User: Which surface of the Arc family DNA-binding protein from Gluconobacter does this antibody Fv cover?

Target: MARGDPMLHIRVTDELKSRLEESAQFFGRSMNAEISQRLEESLYLSKMAHALEESPQLTDGERALVQSFRNMSQDERRAVLALLNKLSSPHD

Starting design: VH: QVQLVQSGGGVVQPRRSLRLSCAASGFTFSDYAMHWVRQAPGKGLEWVAVINDKFDLTYYADSVKGRFTVSRDNSKNTLYLQMNSLRAEDTSVYYCARNLQKPNFLNFFFYDLGTWGQGTLVTVSS VL: QPVLTQPPSASGSPGQRVTISCSGSSSIFEDVFINWYQQLPGTAPKLLIYSDDNRPSGVPDRFSGSKSGTSASLAISGLQSEDEAVYYCAASDGFSSGYEVFGGGTKLTVL

Folding the sequences together gives this model.
Amino acid sequence: MARGDPMLHIRVTDELKSRLEESAQFFGRSMNAEISQRLEESLYLSKMAHALEESPQLTDGERALVQSFRNMSQDERRAVLALLNKLSSPHD
Amino acid sequence: QVQLVQSGGGVVQPRRSLRLSCAASGFTFSDYAMHWVRQAPGKGLEWVAVINDKFDLTYYADSVKGRFTVSRDNSKNTLYLQMNSLRAEDTSVYYCARNLQKPNFLNFFFYDLGTWGQGTLVTVSS
Amino acid sequence: QPVLTQPPSASGSPGQRVTISCSGSSSIFEDVFINWYQQLPGTAPKLLIYSDDNRPSGVPDRFSGSKSGTSASLAISGLQSEDEAVYYCAASDGFSSGYEVFGGGTKLTVL
Repeated sequence: MARGDPMLHIRVTDELKSRLEESAQFFGRSMNAEISQRLEESLYLSKMAHALEESPQLTDGERALVQSFRNMSQDERRAVLALLNKLSSPHD
Repeated sequence: QVQLVQSGGGVVQPRRSLRLSCAASGFTFSDYAMHWVRQAPGKGLEWVAVINDKFDLTYYADSVKGRFTVSRDNSKNTLYLQMNSLRAEDTSVYYCARNLQKPNFLNFFFYDLGTWGQGTLVTVSS
Repeated sequence: QPVLTQPPSASGSPGQRVTISCSGSSSIFEDVFINWYQQLPGTAPKLLIYSDDNRPSGVPDRFSGSKSGTSASLAISGLQSEDEAVYYCAASDGFSSGYEVFGGGTKLTVL
């Protein structure tokens, strides 16, 4: 984080703080880096899913799938993405 | 066949700079996320950086953030790592790697390092 | 220090089955995906297993991965002399972390 970047001050539950601390320690990064990455992911995922949902090239079924994915919890999204990764052929 | 051929290593003094190159062939370069991973002599693997133009995404390990810059030139099918302010602890074999799979239909991908370059040694010493 | 713990060494005789463990020190381990990489002496790593238990094309089915609780395992059946290498587990939490962390590696000796 560069000096002069804006600061955020938020209140979180003890449980959420502890979960963030465990994750930061596991991945070997500061709490600031951990939180920033998770917020960036959340904003990026939401923006990308929205853009794909509005694409005129999607069928109604594909659009429904994107909307379903957007409404999932983060744990459910990871499970779906892991399934898609396992079902994809590495042969390209 | 998918191939990654690396160049640009060598011996440099501390606080100097070096740029590594990784030339790709056998696949559509711009479609894949690319990674750098390093291995200090006699030590394990440490992930360094990733770039994927489709997501406008670059990300770095905390140990190199602010000093290293990953970039790519899709017209030359070449990945770069610009290493500034080098330290003795940056001494490593540096590998480039291609992600195993393209991003899925939601433009997401997992960090599965499928194809690796041969590695290039960077030694930082006085 | 790596947060993924692997035994520093393992051994087995040709034809036997060997397992190499990888464990995490926190509940985050349940939320991550585990990859395994093989590094033969003097060479770049090679991906053996991704997403806990999936094999890329070209990896023999005698290599298998599993993950349960706070532990993951790489199993090698029908051990062969060319399997002598260092094996690394690695973890990420998917798309957004931008991080992949590696275990310390396990040197496998074929007796």

Reply: A mostly helical one. The light chain covers Phe26 and Phe27, heavy CDR3 reaches a hydrophobic patch around Met48, Leu52 and Phe69, and both meet the helix from Arg78 to Lys86. All structures and outcomes here are predicted, with no binding measurements behind them.

Numbering is sequential along each chain. Binder residues are marked heavy or light, and the rest are the target's. Each round is compared with the reference, the best design so far.

User: Suppose we swap heavy phenylalanine 108 to valine and light serine 51 to threonine. Is that an upgrade?

Reply: Yes, a predicted upgrade, and both swaps enter the reference. In light CDR2, threonine keeps serine's hydrogen bond to Asn85 and contact with Lys86 while adding Ala82, plausibly through its extra methyl. The smaller heavy Val108 leaves Leu45 but holds Leu81. Elsewhere, heavy Phe55 gains Met48 and light Asp31 bonds to Arg78 through backbone. Neither swap can be credited alone.

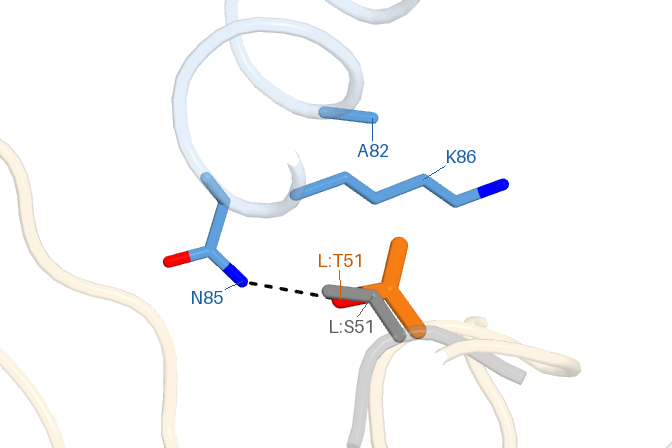
Light serine 51 to threonine beside Ala82, Asn85 and Lys86, with the old side chain gray, the new orange and target residues blue. In every panel, a dashed line is a polar contact in that particular model; the discussion ignores those that don't recur across predictions.

User: Should I prioritize heavy leucine 106 to valine, light serine 57 to alanine and light phenylalanine 95 to tyrosine?

Reply: No, predicted binding falls sharply, and no reliable pose emerges. Heavy Leu106 rests against Leu52 and Phe69, which valine may be too short to reach. Light Phe95 lies against Glu41, Arg78 and Leu81, where a hydroxyl might not fit. Light Ser57 has no stable contact to lose.

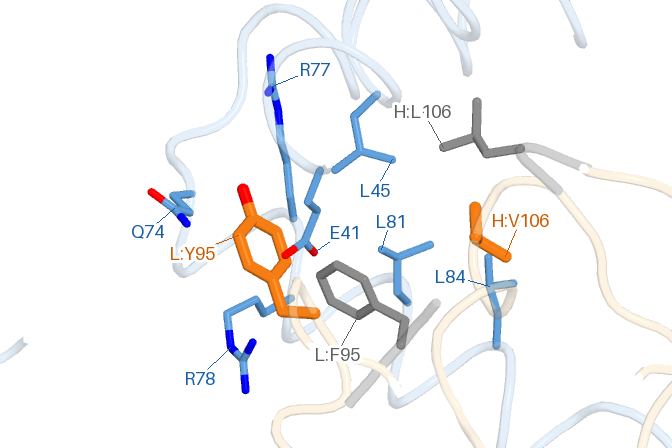
Light phenylalanine 95 to tyrosine and heavy leucine 106 to valine, overlaid on the reference pose near Glu41, Leu45, Arg78 and Leu81.

User: I'm worried about heavy asparagine 104 to glycine, heavy phenylalanine 105 to isoleucine, light phenylalanine 33 to asparagine and light threonine 51 to serine. Should I be?

Reply: Yes, binding is predicted to worsen greatly, with no dependable placement. Two rings disappear: heavy Phe105 from Leu52, and light Phe33 from Arg78 and Ala82. Heavy Asn104 only grazes Leu81, though glycine could loosen the loop. Light Ser51 merely restores the starting residue.

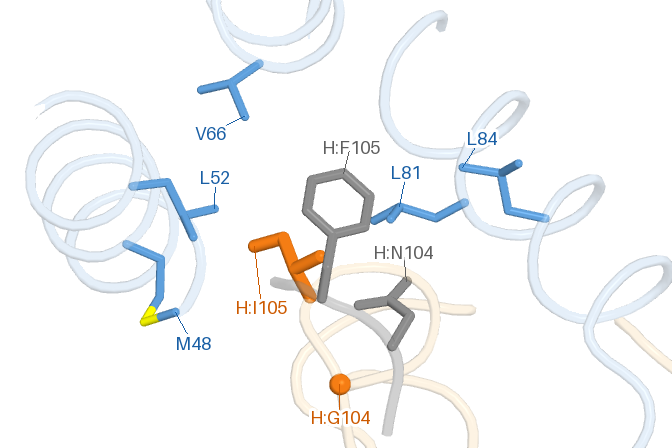
Heavy phenylalanine 105 to isoleucine and asparagine 104 to glycine near Met48, Leu52 and Leu81.

User: Do heavy asparagine 104 to glutamine, light phenylalanine 33 to tryptophan and light aspartate 93 to asparagine hold the target more firmly?

Reply: Yes, more firmly in the model, so all three carry forward. The longer heavy Gln104 hydrogen-bonds to Ser88, and light Trp33 offers Arg78 and Ala82 a broader ring. Light Asn93 keeps Phe27 and a backbone bond to Arg78 but gives up salt bridges to Arg29 and Arg38, which suggests those are dispensable. Nearby packing shifts too, with both gains and losses.

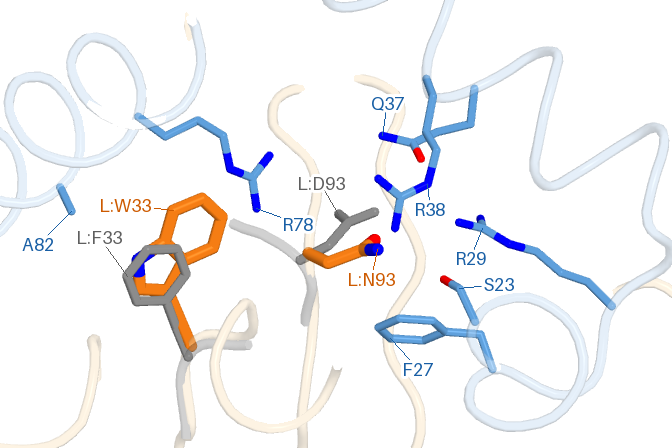
Light aspartate 93 to asparagine and phenylalanine 33 to tryptophan near Phe27, Arg29, Arg38, Arg78 and Ala82.

User: Would four light swaps be an upgrade: serine 26 to methionine, serine 27 to asparagine, phenylalanine 95 to valine and tyrosine 99 to isoleucine?

Reply: Yes, a computed upgrade, and this becomes the reference. In light CDR3, Val95 sheds Leu45 and Arg78, keeps Glu41 and Leu81, and gains a backbone hydrogen bond to Glu41, perhaps because a smaller residue lets the loop settle closer. Light Ile99 covers Phe27 and Arg29 as tyrosine does. Light Met26 and Asn27 only brush Glu22. Their separate contributions are unknown.

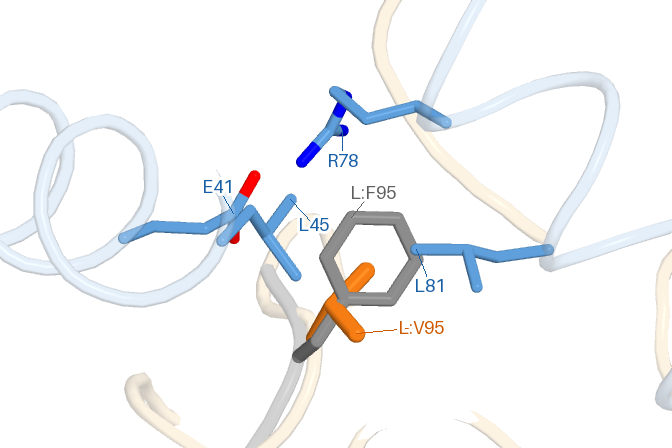
Light phenylalanine 95 to valine among Glu41, Leu45, Arg78 and Leu81.

User: Do heavy tyrosine 59 to phenylalanine and light glycine 94 to arginine deserve priority?

Reply: No, predicted binding drops steeply and the pose is uncertain. Heavy Tyr59 just skims Glu40, and light Gly94 skims Gln37 and Glu41, so contacts explain little. Arginine might crowd the loop or disturb a bend that needs glycine.

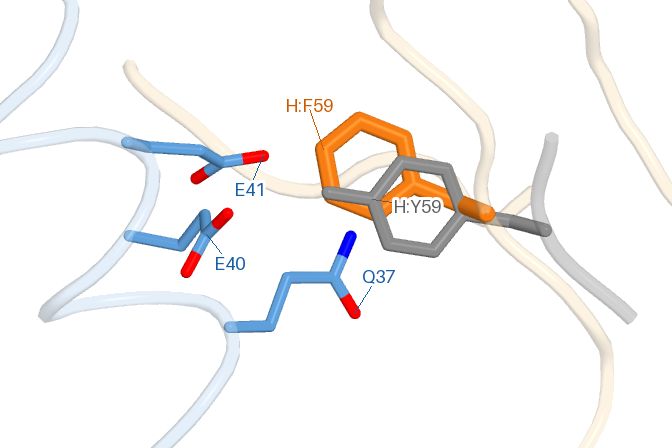
Heavy tyrosine 59 to phenylalanine near Gln37, Glu40 and Glu41.

User: Might heavy tyrosine 32 to asparagine, heavy glutamine 101 to tyrosine, heavy leucine 106 to valine and light proline 56 to leucine wreck binding?

Reply: Yes, the prediction is far worse, without a trustworthy pose. Heavy Tyr32's hydrogen bond to Asp92 and heavy Gln101's to Asn85 are at risk. Heavy Leu106 now fits against Met48, Ala49, Leu52 and Phe69, and valine there again accompanies a steep decline, though never alone. Light Pro56 hardly meets Pro90.

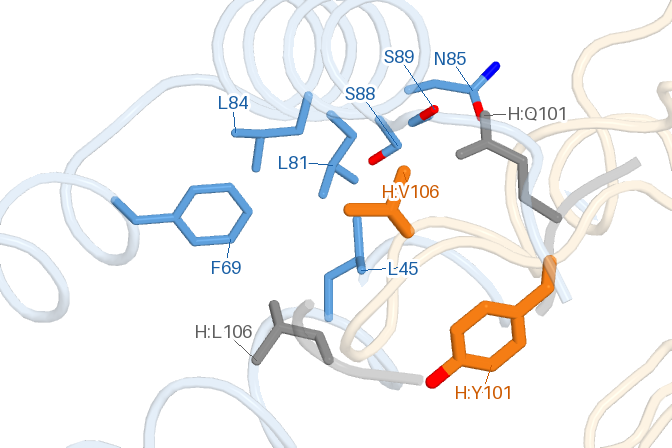
Heavy leucine 106 to valine and glutamine 101 to tyrosine, overlaid on the reference pose near Phe69, Asn85 and Ser88.

User: Is the grip firmer with heavy phenylalanine 110 to isoleucine, light isoleucine 28 to leucine, light glycine 94 to alanine and light isoleucine 99 to histidine?

Reply: No, it is predicted to be much looser, with no convincing pose. Heavy Phe110 spans Leu81, Ala82 and Asn85, which may take a flat ring. Light Ile28 packs against Ser23 and Phe26, and light Ile99 against Phe27 and Arg29, so altered shape or polarity could hurt there. Light Gly94 is also replaced again.

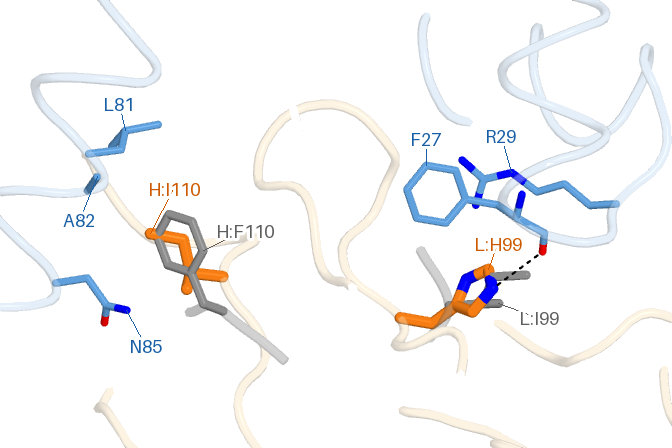
Heavy phenylalanine 110 to isoleucine and light isoleucine 99 to histidine near Phe27, Arg29, Leu81 and Asn85.

User: Suppose we take heavy phenylalanine 27 to aspartate, light proline 56 to valine and light valine 95 to serine. An upgrade?

Reply: No, a large predicted downgrade, and the placement is unresolved. Heavy Phe27 touches Asp92, which an aspartate could repel. Serine at light 95 would offer Leu81 less nonpolar surface. Light Pro56 has little contact at stake.

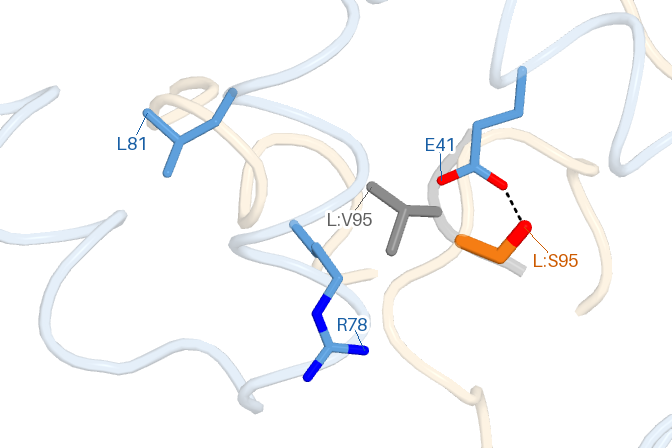
Light valine 95 to serine near Glu41, Arg78 and Leu81.

User: Should I prioritize heavy phenylalanine 55 to methionine, light tryptophan 33 to tyrosine and light glycine 98 to glutamine?

Reply: No, computed binding falls a long way. Heavy Met55 loses the ring's contacts with Tyr44 and Met48, and light Tyr33 keeps Ala82 but not Arg78. Light Val32 and Asn93 leave Phe27, and the latter loses its bond to Arg78. Light Gln98 gains a hydrogen bond to Arg29, apparently too little to compensate.

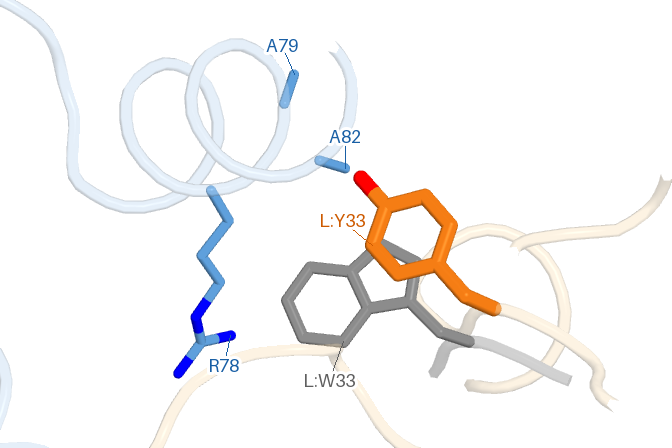
Light tryptophan 33 to tyrosine beside Arg78, Ala79 and Ala82.

User: Should I worry about heavy phenylalanine 27 to arginine, heavy arginine 98 to leucine, light threonine 51 to valine and light valine 101 to glycine?

Reply: Yes, binding is expected to suffer badly, and no pose is credible. Valine matches light Thr51's shape but lacks a hydroxyl for Asn85. Glycine removes light Val101's side chain from Phe26 and Phe27. Heavy Phe27 and, faintly, heavy Arg98 touch Asp92, so that edge may suffer too.

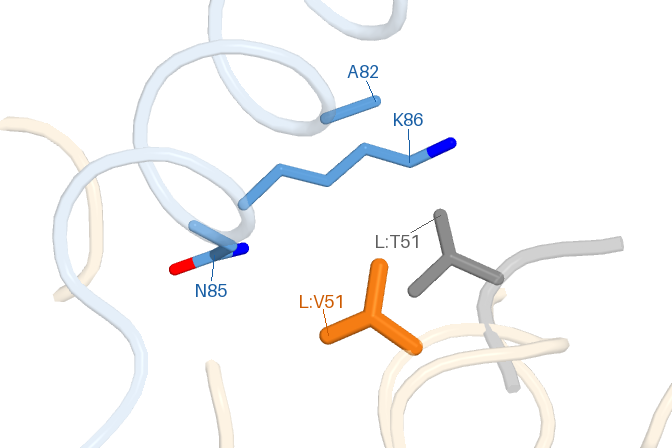
Light threonine 51 to valine beside Ala82, Asn85 and Lys86.

User: Is the target held more firmly after heavy tyrosine 32 to arginine, heavy phenylalanine 110 to glutamine, light threonine 51 to tryptophan and light serine 57 to tryptophan?

Reply: No, far less firmly by prediction, with the pose in doubt. Tryptophan probably crowds light Thr51's place beside Asn85 and Lys86, while heavy 110 loses its ring on the same helix. Heavy Tyr32's bond to Asp92 is also at stake, whereas light Ser57 merely grazes Pro90.

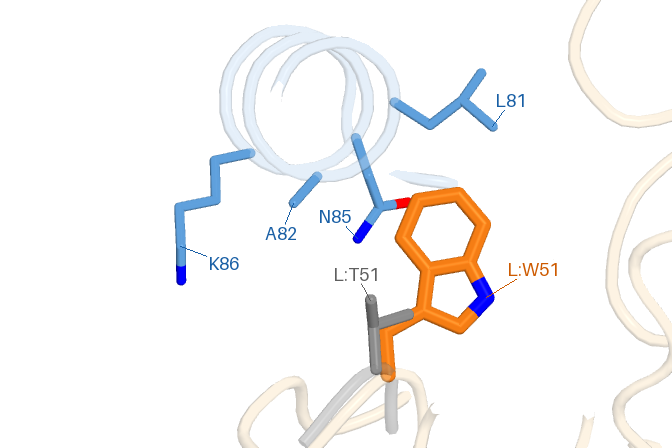
Light threonine 51 to tryptophan near Leu81, Ala82, Asn85 and Lys86.

User: Would light aspartate 31 to tyrosine, light asparagine 93 to phenylalanine and light isoleucine 99 to tyrosine be an upgrade?

Reply: No, a predicted downgrade. Light Tyr31 trades a salt bridge to Arg38 for a backbone bond to Arg78. Light Phe93 keeps Phe27 and adds Gln37 and Arg38, but loses its own Arg78 bond. Light Tyr99 adds a hydrogen bond to Arg29. Burying polar residues under rings may cost more than these additions return.

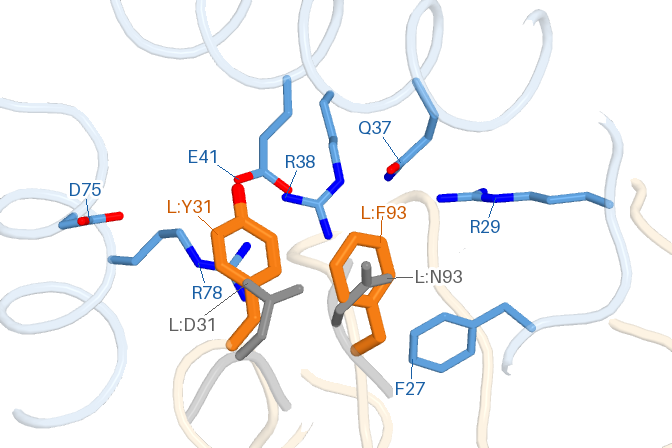
Light asparagine 93 to phenylalanine and aspartate 31 to tyrosine near Phe27, Gln37, Arg38 and Arg78.

User: Are light serine 57 to leucine, light asparagine 93 to aspartate and light valine 101 to tryptophan worth prioritizing?

Reply: No, modelled binding falls markedly. Light Asp93 regains a salt bridge to Arg29 but sits near the like-charged Glu34. Light Trp101 keeps Phe27 and loses Phe26, perhaps being too bulky to nestle against both. Light Leu57 picks up His91 without rescuing the design.

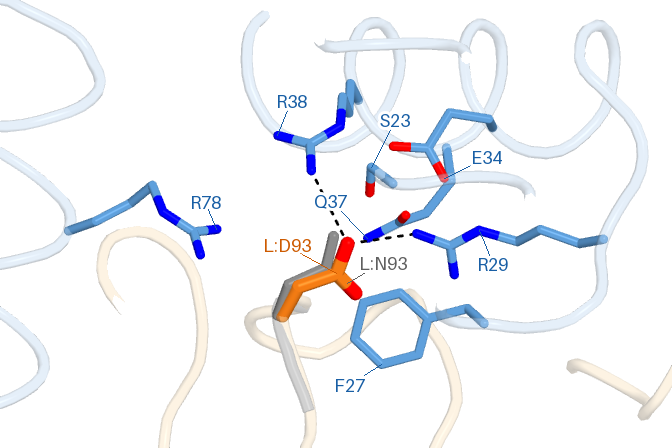
Light asparagine 93 to aspartate near Phe27, Arg29, Glu34 and Arg78.

User: Could heavy phenylalanine 110 to glutamine with light valine 101 to glutamate wreck binding?

Reply: Yes, it is predicted to worsen severely, leaving no reliable pose. Both swaps put polar groups where nonpolar ones pack: heavy 110 against Leu81 and Ala82, and light 101 against Phe26 and Phe27. Either could be responsible.

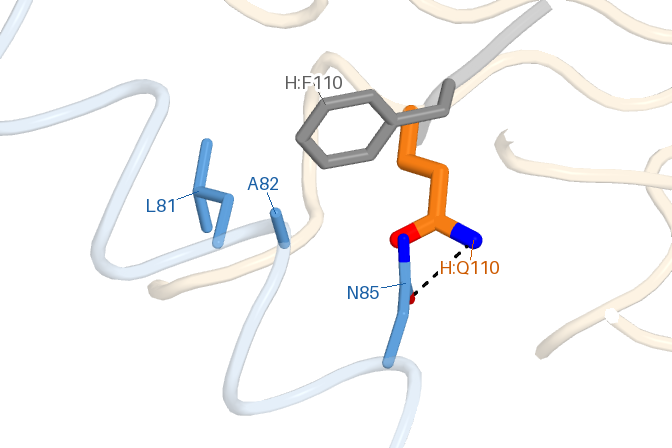
Heavy phenylalanine 110 to glutamine beside Leu81, Ala82 and Asn85.

User: Do heavy glutamine 104 to asparagine and light tryptophan 33 to aspartate give a firmer hold?

Reply: No, the computed hold is much weaker and the placement unsettled. Asparagine may fall short of Ser88, but earlier references tolerate it. That points toward light Asp33, which could attract Arg78 yet cannot cover it and Ala82 as a ring does.

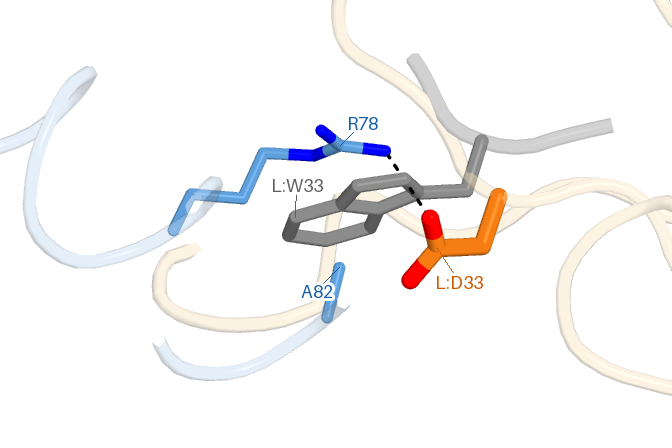
Light tryptophan 33 to aspartate beside Arg78 and Ala82.

User: Suppose we swap heavy phenylalanine 55 to histidine, light isoleucine 28 to proline and light aspartate 53 to tyrosine. Is that an upgrade?

Reply: No, a predicted downgrade. All three lose steady contact: heavy 55 with Tyr44 and Met48, light 28 with Ser23 and Phe26, and light 53 with its salt-bridge partner Lys86. Light Met26 moves onto Ser23 and Phe26, but neighboring contacts with Glu22, Asn85 and Lys86 go too.

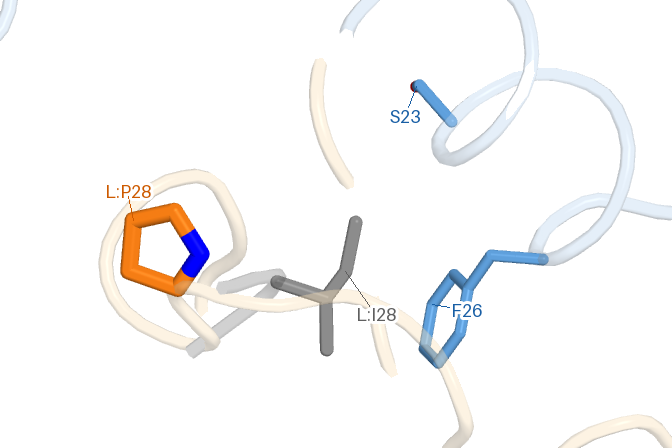
Light isoleucine 28 to proline beside Ser23 and Phe26.

User: Which design is best overall?

Reply: The reference from round five, combining the swaps of rounds one, four and five. It is predicted to bind far better than the start, with moderate confidence in its interface.

Final design: VH: QVQLVQSGGGVVQPRRSLRLSCAASGFTFSDYAMHWVRQAPGKGLEWVAVINDKFDLTYYADSVKGRFTVSRDNSKNTLYLQMNSLRAEDTSVYYCARNLQKPQFLNVFFYDLGTWGQGTLVTVSS VL: QPVLTQPPSASGSPGQRVTISCSGSMNIFEDVWINWYQQLPGTAPKLLIYTDDNRPSGVPDRFSGSKSGTSASLAISGLQSEDEAVYYCAASNGVSSGIEVFGGGTKLTVL

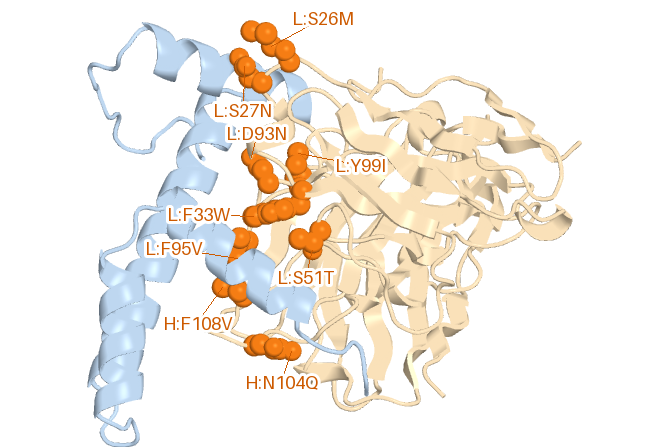
The final complex, target pale blue and binder pale orange, with changed side chains as orange spheres.

User: So what does this target want from a binder?

Reply: The predictions favor nonpolar cover on its hydrophobic patches: light Ile28, Ile99 and Val101 around Phe26 and Phe27, and heavy Phe55, Phe105 and Leu106 across Tyr44, Met48, Leu52 and Phe69. The helix from Arg78 to Lys86 suits rings at light 33 and heavy 110, with compact valines at light 95 and heavy 108.

Favored polar partners are light Thr51 and heavy Gln101 for Asn85, heavy Gln104 for Ser88, heavy Tyr32 for Asp92, and light Asp31 and Asp53 for Arg38 and Lys86, alongside neutral light Asn93.

Since swaps always come in groups, each preference is an inference. Still, the predictions argue against shortening heavy Leu106, replacing light Gly94, adding bulk at light 51 or 101, and putting polar or charged side chains where rings and aliphatic residues cover the target.